Side-chain swaps in a minibinder against a short-chain dehydrogenase

The starting design was a 63-residue minibinder that laid a strand alongside a strand of its target, a short-chain dehydrogenase from Caballeronia arvi, with helices covering the surface on either side. All structures and binding effects here are computed predictions, not experimental measurements.

Target: MDVNYFGTLAMTRAFAPALARTHGSAMLNMLSMLALVSLPMAATYSASKAAALSLTRSVRAEFEAQGTQVVGVLAVQTETEMGGKLPEPRMTPQEVVNDALDAIEAGISDEIVAGSQSRGVHQAFIADPKGLQAKMSTRLPQRG

Starting binder: MYPLIFRKKSKPIAVIFDSEESALIFEKGLKKYLEKNKEKIKIPIISPEDLKKLPEYIKEFLE

Predicted structure:
């Protein structure tokens, strides 16, 4: 039986007691636009981010009683390599950090879209989710 | 998993990453933010091998 000791849920529960000690604490779960659409050449990564989004929603409900904000950060990632890595537009570190910290200061406990490039992709998703998925689906994994 | 833990104005914040690359990218942006705002925080990226040290990191962070 293969058990994942370092999954998002396990890490979330490891931090829960410490965060509960301080009223007004926050948790940021770094997600991806691939939580909303699947990139077939990065199918495992896309699936993991979709699962992390679902988990984030559950954790948010659980942590409400202890006063912990839970913010899911939807962003694009740095494109590093096409053949075996995730080909995403480059993430701007300062934009993501600024938007995430602004959300926490504003008391937001919800998903946010961090960074201008991410917001553009998100707008495309909102306007035509099936169309965006169709575009992503033209990028298939290389024959291995 | 790669957690990053810090405080901003007494609010403890935990960030959860599923890759070291994502954690390093966020840390880079956070360090620049702190330099601009002259704030000091602890930014430990905890490797899988160091997870057993997690209670000590949390204790130090909270005290």

Binder residues 12 to 16, in its second strand, paired through backbone hydrogen bonds with target A26 and L28. On one side, binder I5, I16 and the second helix covered a hydrophobic patch around target M11 and F15. On the other, binder V15, F17 and the first helix met target L28, M30, V97 and L101. Binder K8 and K9 formed salt bridges with target E105, and binder D18 with target K49. Each step altered the parent sequence, meaning the best binder up to that point.

Step 1. Given F to Y at position 17, L to N at 30 and L to I at 62, the model expected diminished binding, and the parent stayed. F17, L30 and L62 had rested on target M30, V97 and A18. The variant could not be placed reliably, but adding polarity at hydrophobic contacts is a plausible cause.

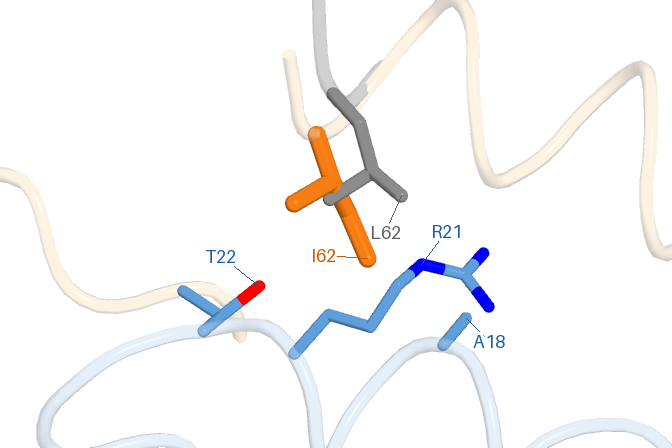
L to I at position 62 near target A18, R21 and T22, with the old side chain gray, the new one orange and target residues blue. Throughout, dashed lines are the polar contacts of just the one model drawn; a bond that most other predictions lack is treated as absent in the text.

Step 2. With I to F at position 5, K to I at 11 and G to F at 29, the modelled complex seemed about as tightly bound, so nothing was kept. F5 still met target F15. I11 retained packing on target S25 and I104 but lacked the lysine's hydrogen bonds, while F29 reached target P93 and Q94. Gains and losses may have cancelled.

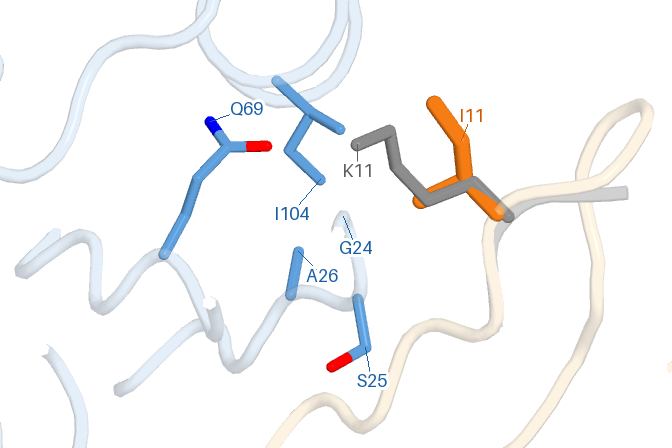
K to I at position 11, with target G24, S25, Q69 and I104.

Step 3. For F to Y at position 6, S to P at 10, S to D at 19 and Y to F at 33, the predicted interface was likely worse than the parent's. Binder F6 and Y33 had both leaned on target L101, whereas the serines contributed little contact. With no dependable pose, the cause remained unclear, and the swaps were dropped.

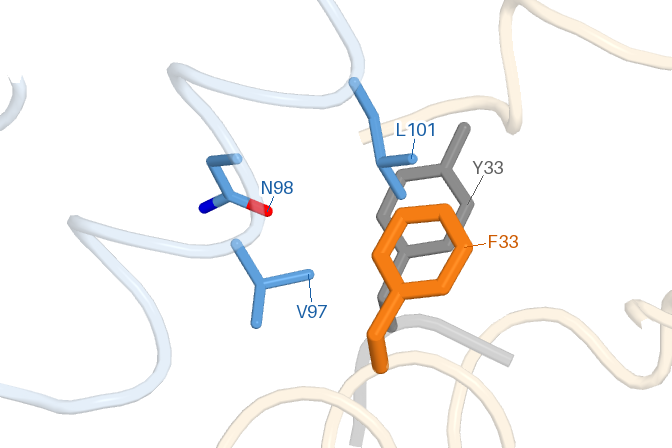
Y to F at position 33, with target V97, N98 and L101.

Step 4. Introducing I to E at position 5, V to I at 15 and E to F at 21 gave looser predicted binding and was not pursued. The variant's placement was uncertain. I5 had lain against target F15, a poor partner for a carboxylate, while V15 had covered target L28 and M30, and E21 only grazed target T80.

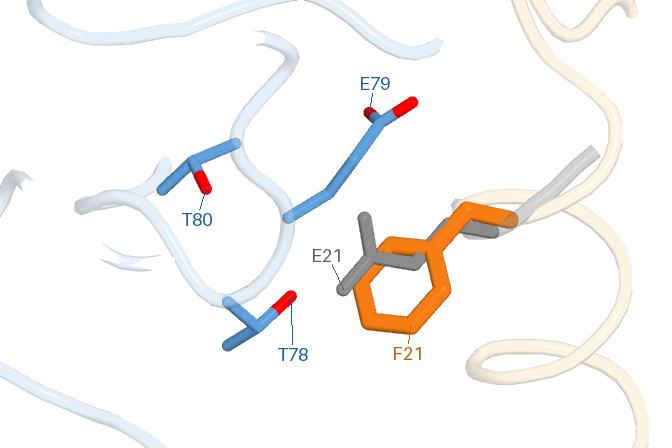
E to F at position 21, with target T78, E79 and T80.

Step 5. Swapping I to V at position 5, K to N at 9 and F to D at 26 made the design bind far worse in the prediction, and the parent stood. No convincing pose emerged. Asparagine could not preserve the salt bridge to target E105, but the likelier problem was a charge replacing the ring that covered target M30 and V97.

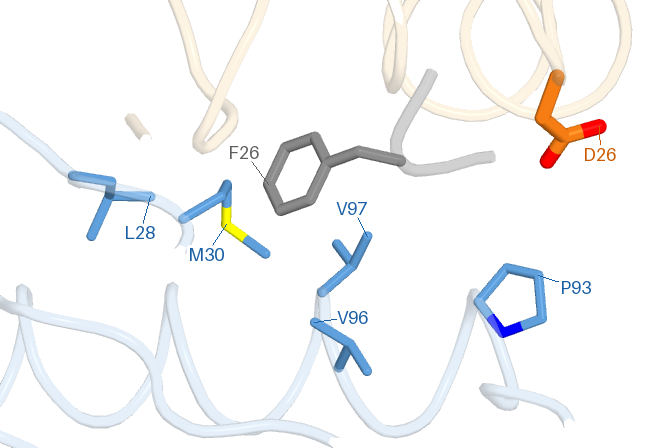
F to D at position 26, overlaid on the parent's pose, with target M30, P93 and V97.

Step 6. I to L at position 5, S to E at 10, I to F at 16 and F to V at 17 yielded a binder predicted to be roughly equivalent, and it was not adopted. L5 and V17 held their contacts with target F15 and M30, and E10 stayed peripheral. F16 added packing on target M27 and backbone pairing with target M30, while binder I13 lost target L28.

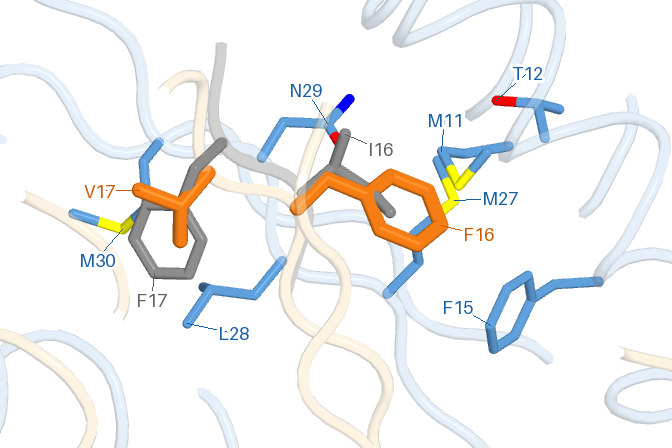
I to F at position 16 and F to V at 17, with target M11, F15, M27 and M30.

Step 7. Given K to N at position 9, I to Y at 16 and G to Q at 29, expected binding was essentially unaltered, as was the parent. Y16 behaved like the phenylalanine before it, and Q29 settled on target P93, Q94 and V97. N9 gave up the salt bridge to target E105, suggesting that this link was dispensable or compensated.

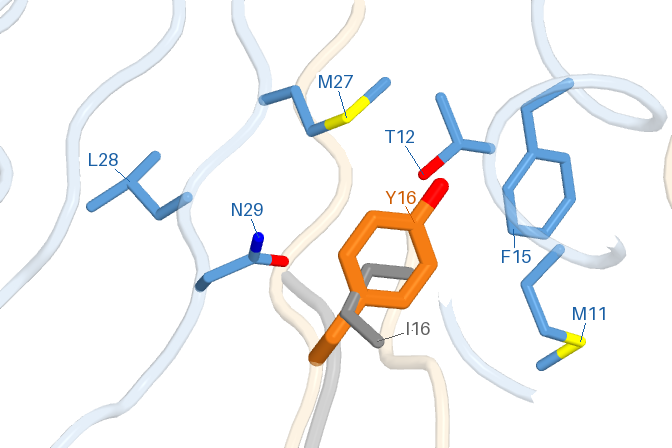
I to Y at position 16, with target M11, F15 and M27.

Step 8. With F to K at position 17, F to Y at 26 and L to R at 51, the predicted complex seemed far more loosely bound and was discarded. Its geometry was unreliable. Both phenylalanines had touched target M30, and L51 had covered target F6 and M11, so every swap put charge or a hydroxyl against nonpolar surface, probably at a desolvation cost.

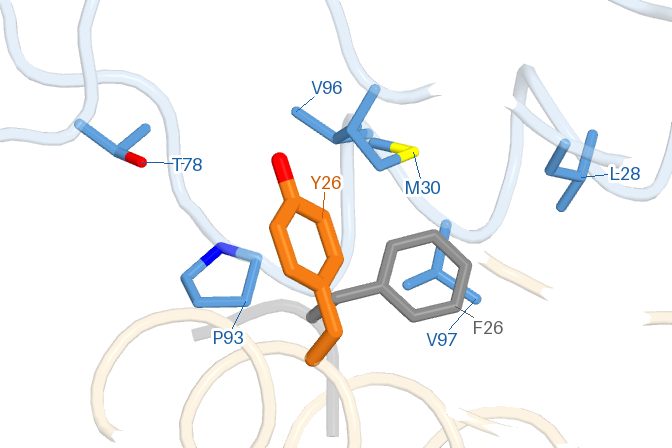
F to Y at position 26, with target L28, M30, V96 and V97.

Step 9. For P to V at position 12, L to M at 54 and I to M at 58, the modelled interface was likely on a par with the parent's, which remained. Valine, having the amide hydrogen that proline lacks, added backbone bonding to target G24, but lost packing on target S25. Both methionines stayed on target F15, though M54 missed target A14.

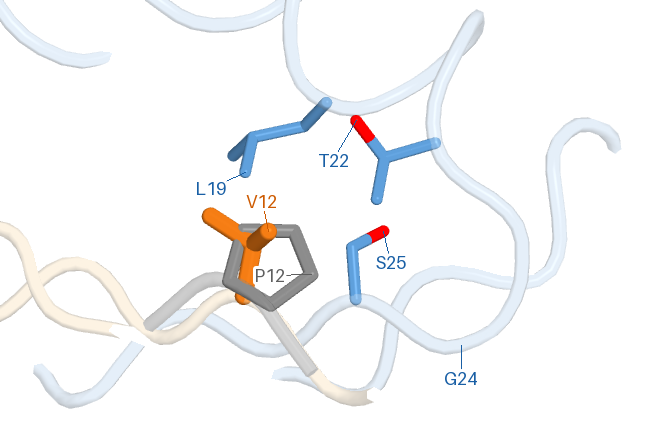
P to V at position 12, with target T22, G24 and S25.

Step 10. Introducing I to R at position 13, A to R at 14 and E to F at 21 gave much looser predicted binding, and none was retained. I13 had packed on target L28 and I104, and A14 had paired with the target strand. No trustworthy pose resulted, perhaps because long, charged side chains could not fit this enclosed seam.

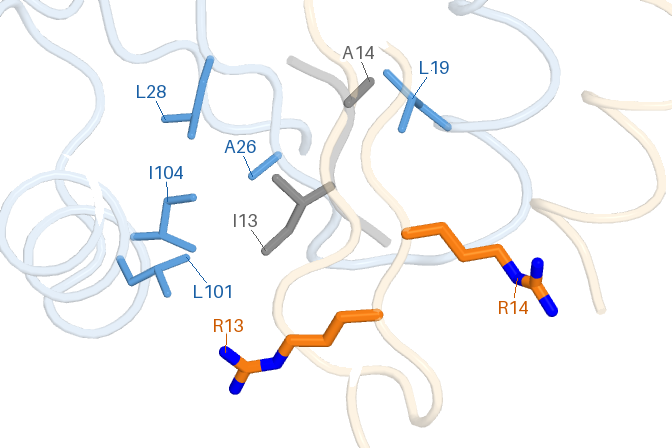
I to R at position 13 and A to R at 14, overlaid on the parent's pose, with target L19, A26, L28 and I104.

Step 11. Swapping K to F at position 8, K to R at 9 and G to A at 29 made the design bind better in the model, and it became the parent. F8 exchanged a salt bridge with target E105 for packing, while R9 maintained its own. Where glycine had only brushed target P93, Q94 and V97, A29 packed on them and made a backbone hydrogen bond to Q94. Alanine may also have steadied the helix, though no swap was isolated.

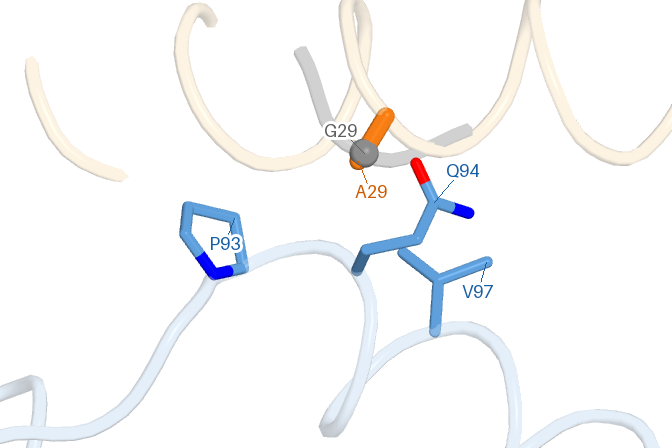
G to A at position 29, with target P93, Q94 and V97.

Step 12. R to N at position 9, K to H at 11 and A to N at 29 yielded a looser predicted binder, which was set aside. The salt bridge to target E105 became a hydrogen bond, H11 lost target S25, Q69 and I104, and N29 lost target V97. These losses may have added up.

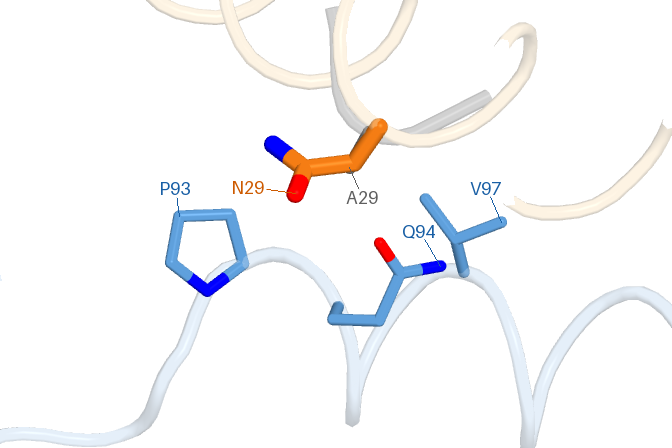
A to N at position 29, with target P93, Q94 and V97.

Step 13. Given K to Y at position 11, V to L at 15, S to E at 22 and I to V at 58, the model expected diminished binding, so the parent held. Y11 lost target S25 and Q69, and L15 lost target M30, possibly reflecting a poorer fit along the strand. E22 newly touched target T80, and V58 still met target F15 and A18.

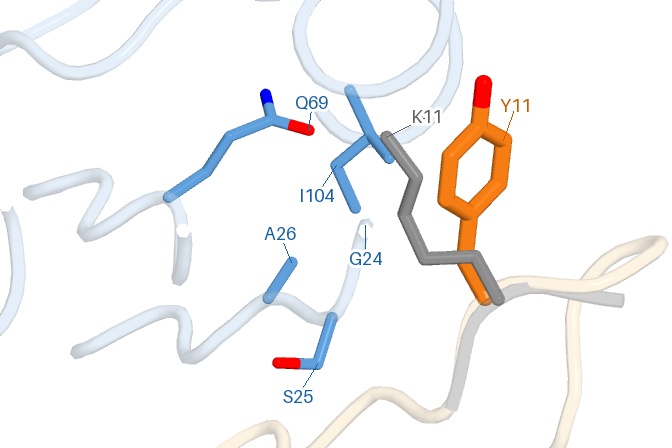
K to Y at position 11, with target G24, S25, Q69 and I104.

Step 14. With I to L at position 16 alone, the modelled complex seemed just as tightly bound, and isoleucine stayed. Leucine kept target M11 and F15, reached M27 and paired with the target backbone at L28 and M30. As with the aromatics here, binder I13 lost target L28, perhaps offsetting the gain.

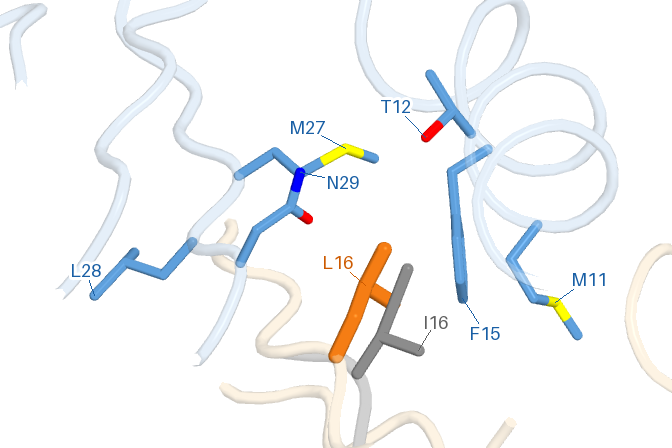
I to L at position 16, with target M11, F15, M27 and L28.

Step 15. For K to V at position 11, I to T at 13, V to I at 15 and I to T at 58, the predicted interface was likely better than the parent's, and all were carried forward. V11 packed on target S25 and I104 without the lysine's hydrogen bond to Q69, and T13 made only glancing contact. I15 and T58 kept their predecessors' partners. Binder I16 gained backbone pairing with target M30, and binder F26 reached target A100. The strand-favoring, beta-branched residues may have seated better together.

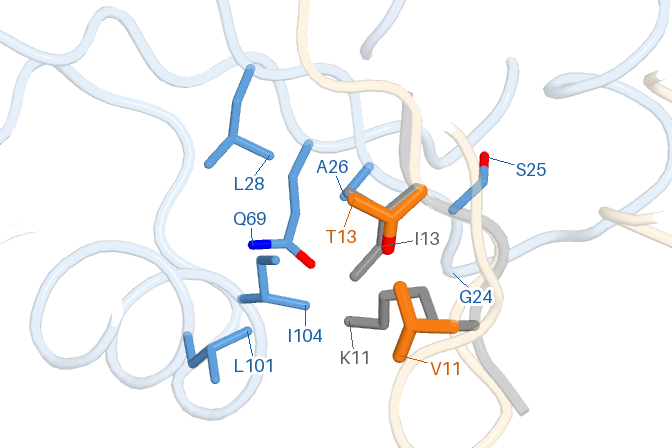
K to V at position 11 and I to T at 13, with target S25, A26, L28 and I104.

Step 16. Introducing I to F at position 15, L to V at 30 and L to D at 54 left predicted binding steady and the parent in place. F15 of the binder extended to target V73 and A100, but V30 lost target L101, and D54 gave up target A14 and F15. Deeper packing on one side may have balanced losses elsewhere.

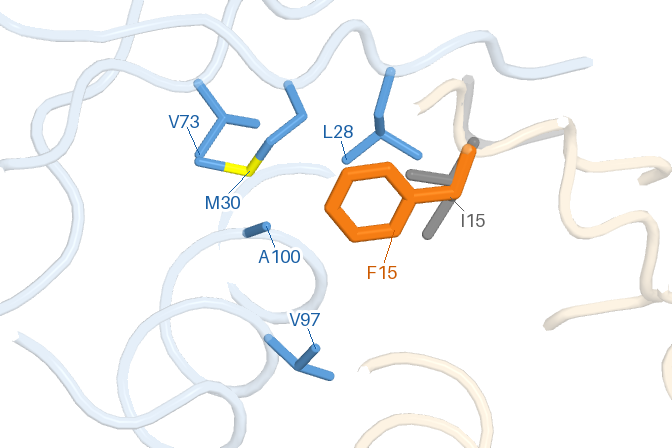
I to F at position 15, with target L28, M30, V73 and A100.

Step 17. Swapping P to A at position 3, A to V at 14 and I to V at 43 made the design bind better in the prediction, giving a new parent. V14 preserved the strand pairing and added packing on target L19, plausibly filling space that alanine left open. A3 kept target F15 but lost M11, and position 43 remained away from the target.

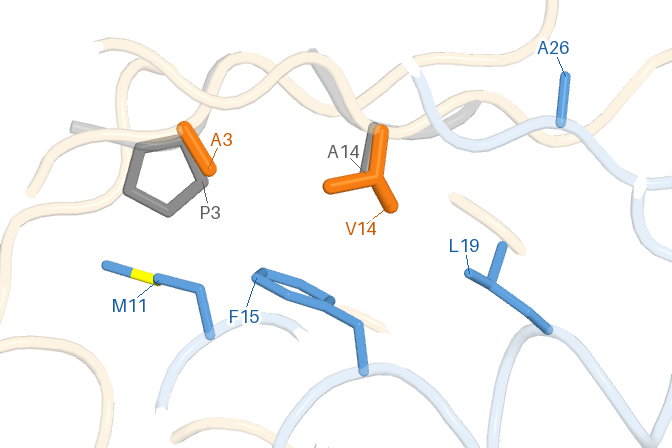
A to V at position 14 and P to A at 3, with target M11, F15, L19 and A26.

Step 18. F to R at position 8, applied alone, yielded a tighter predicted binder and was kept. Phenylalanine had packed on target L101 and I104, whereas arginine only skimmed L101 and made no salt bridge. Binder Y33 regained target V97 as binder A29 lost it. The contacts did not explain the improvement.

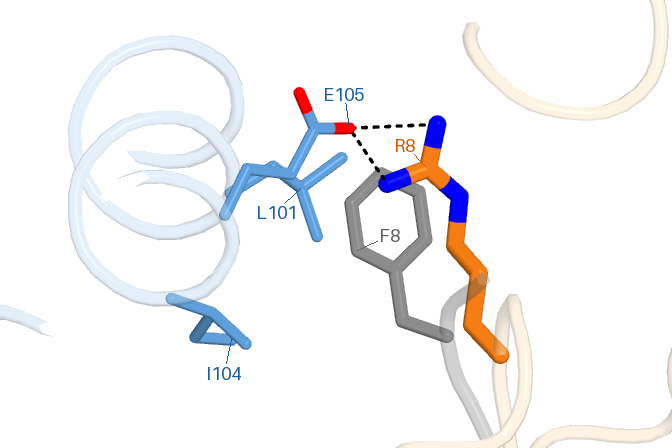
F to R at position 8, with target L101, I104 and E105.

That last variant was the best overall, predicted to bind far better than the start, with a confidently modelled interface. It combined the swaps of steps 11, 15, 17 and 18.

Final binder: MYALIFRRRSVPTVIIFDSEESALIFEKALKKYLEKNKEKIKVPIISPEDLKKLPEYTKEFLE

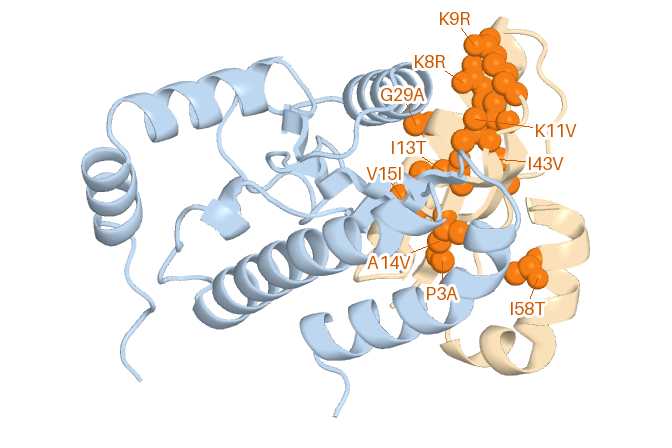
The final complex, with the target pale blue, the binder pale orange and side chains differing from the start as orange spheres.

The predictions favored a binder strand paired with target A26, L28 and M30, carrying beta-branched residues at binder positions 11 and 13 to 16. Valine at 14 reached target F15 and L19, and isoleucine at 15 covered target L28 and M30. Binder positions 5, 16 and 17 accepted other hydrophobic residues without net gain. Against the target helix spanning P93 to L101, the favored binder residues were phenylalanine at 26, alanine at 29, leucine at 30 and tyrosine at 33. Charge suited the rim, where binder R9, D18 and E63 met target E105, K49 and R21, and arginine beat phenylalanine at binder position 8.

The predictions argued against charge at binder positions 5, 13, 14, 17, 26 and 51, and against tyrosine at 17 or 26, although those swaps always came in combinations and their individual effects remained uncertain. What they favored overall was an intact strand pairing, with snug hydrophobic cover on both sides and charges kept to the edges.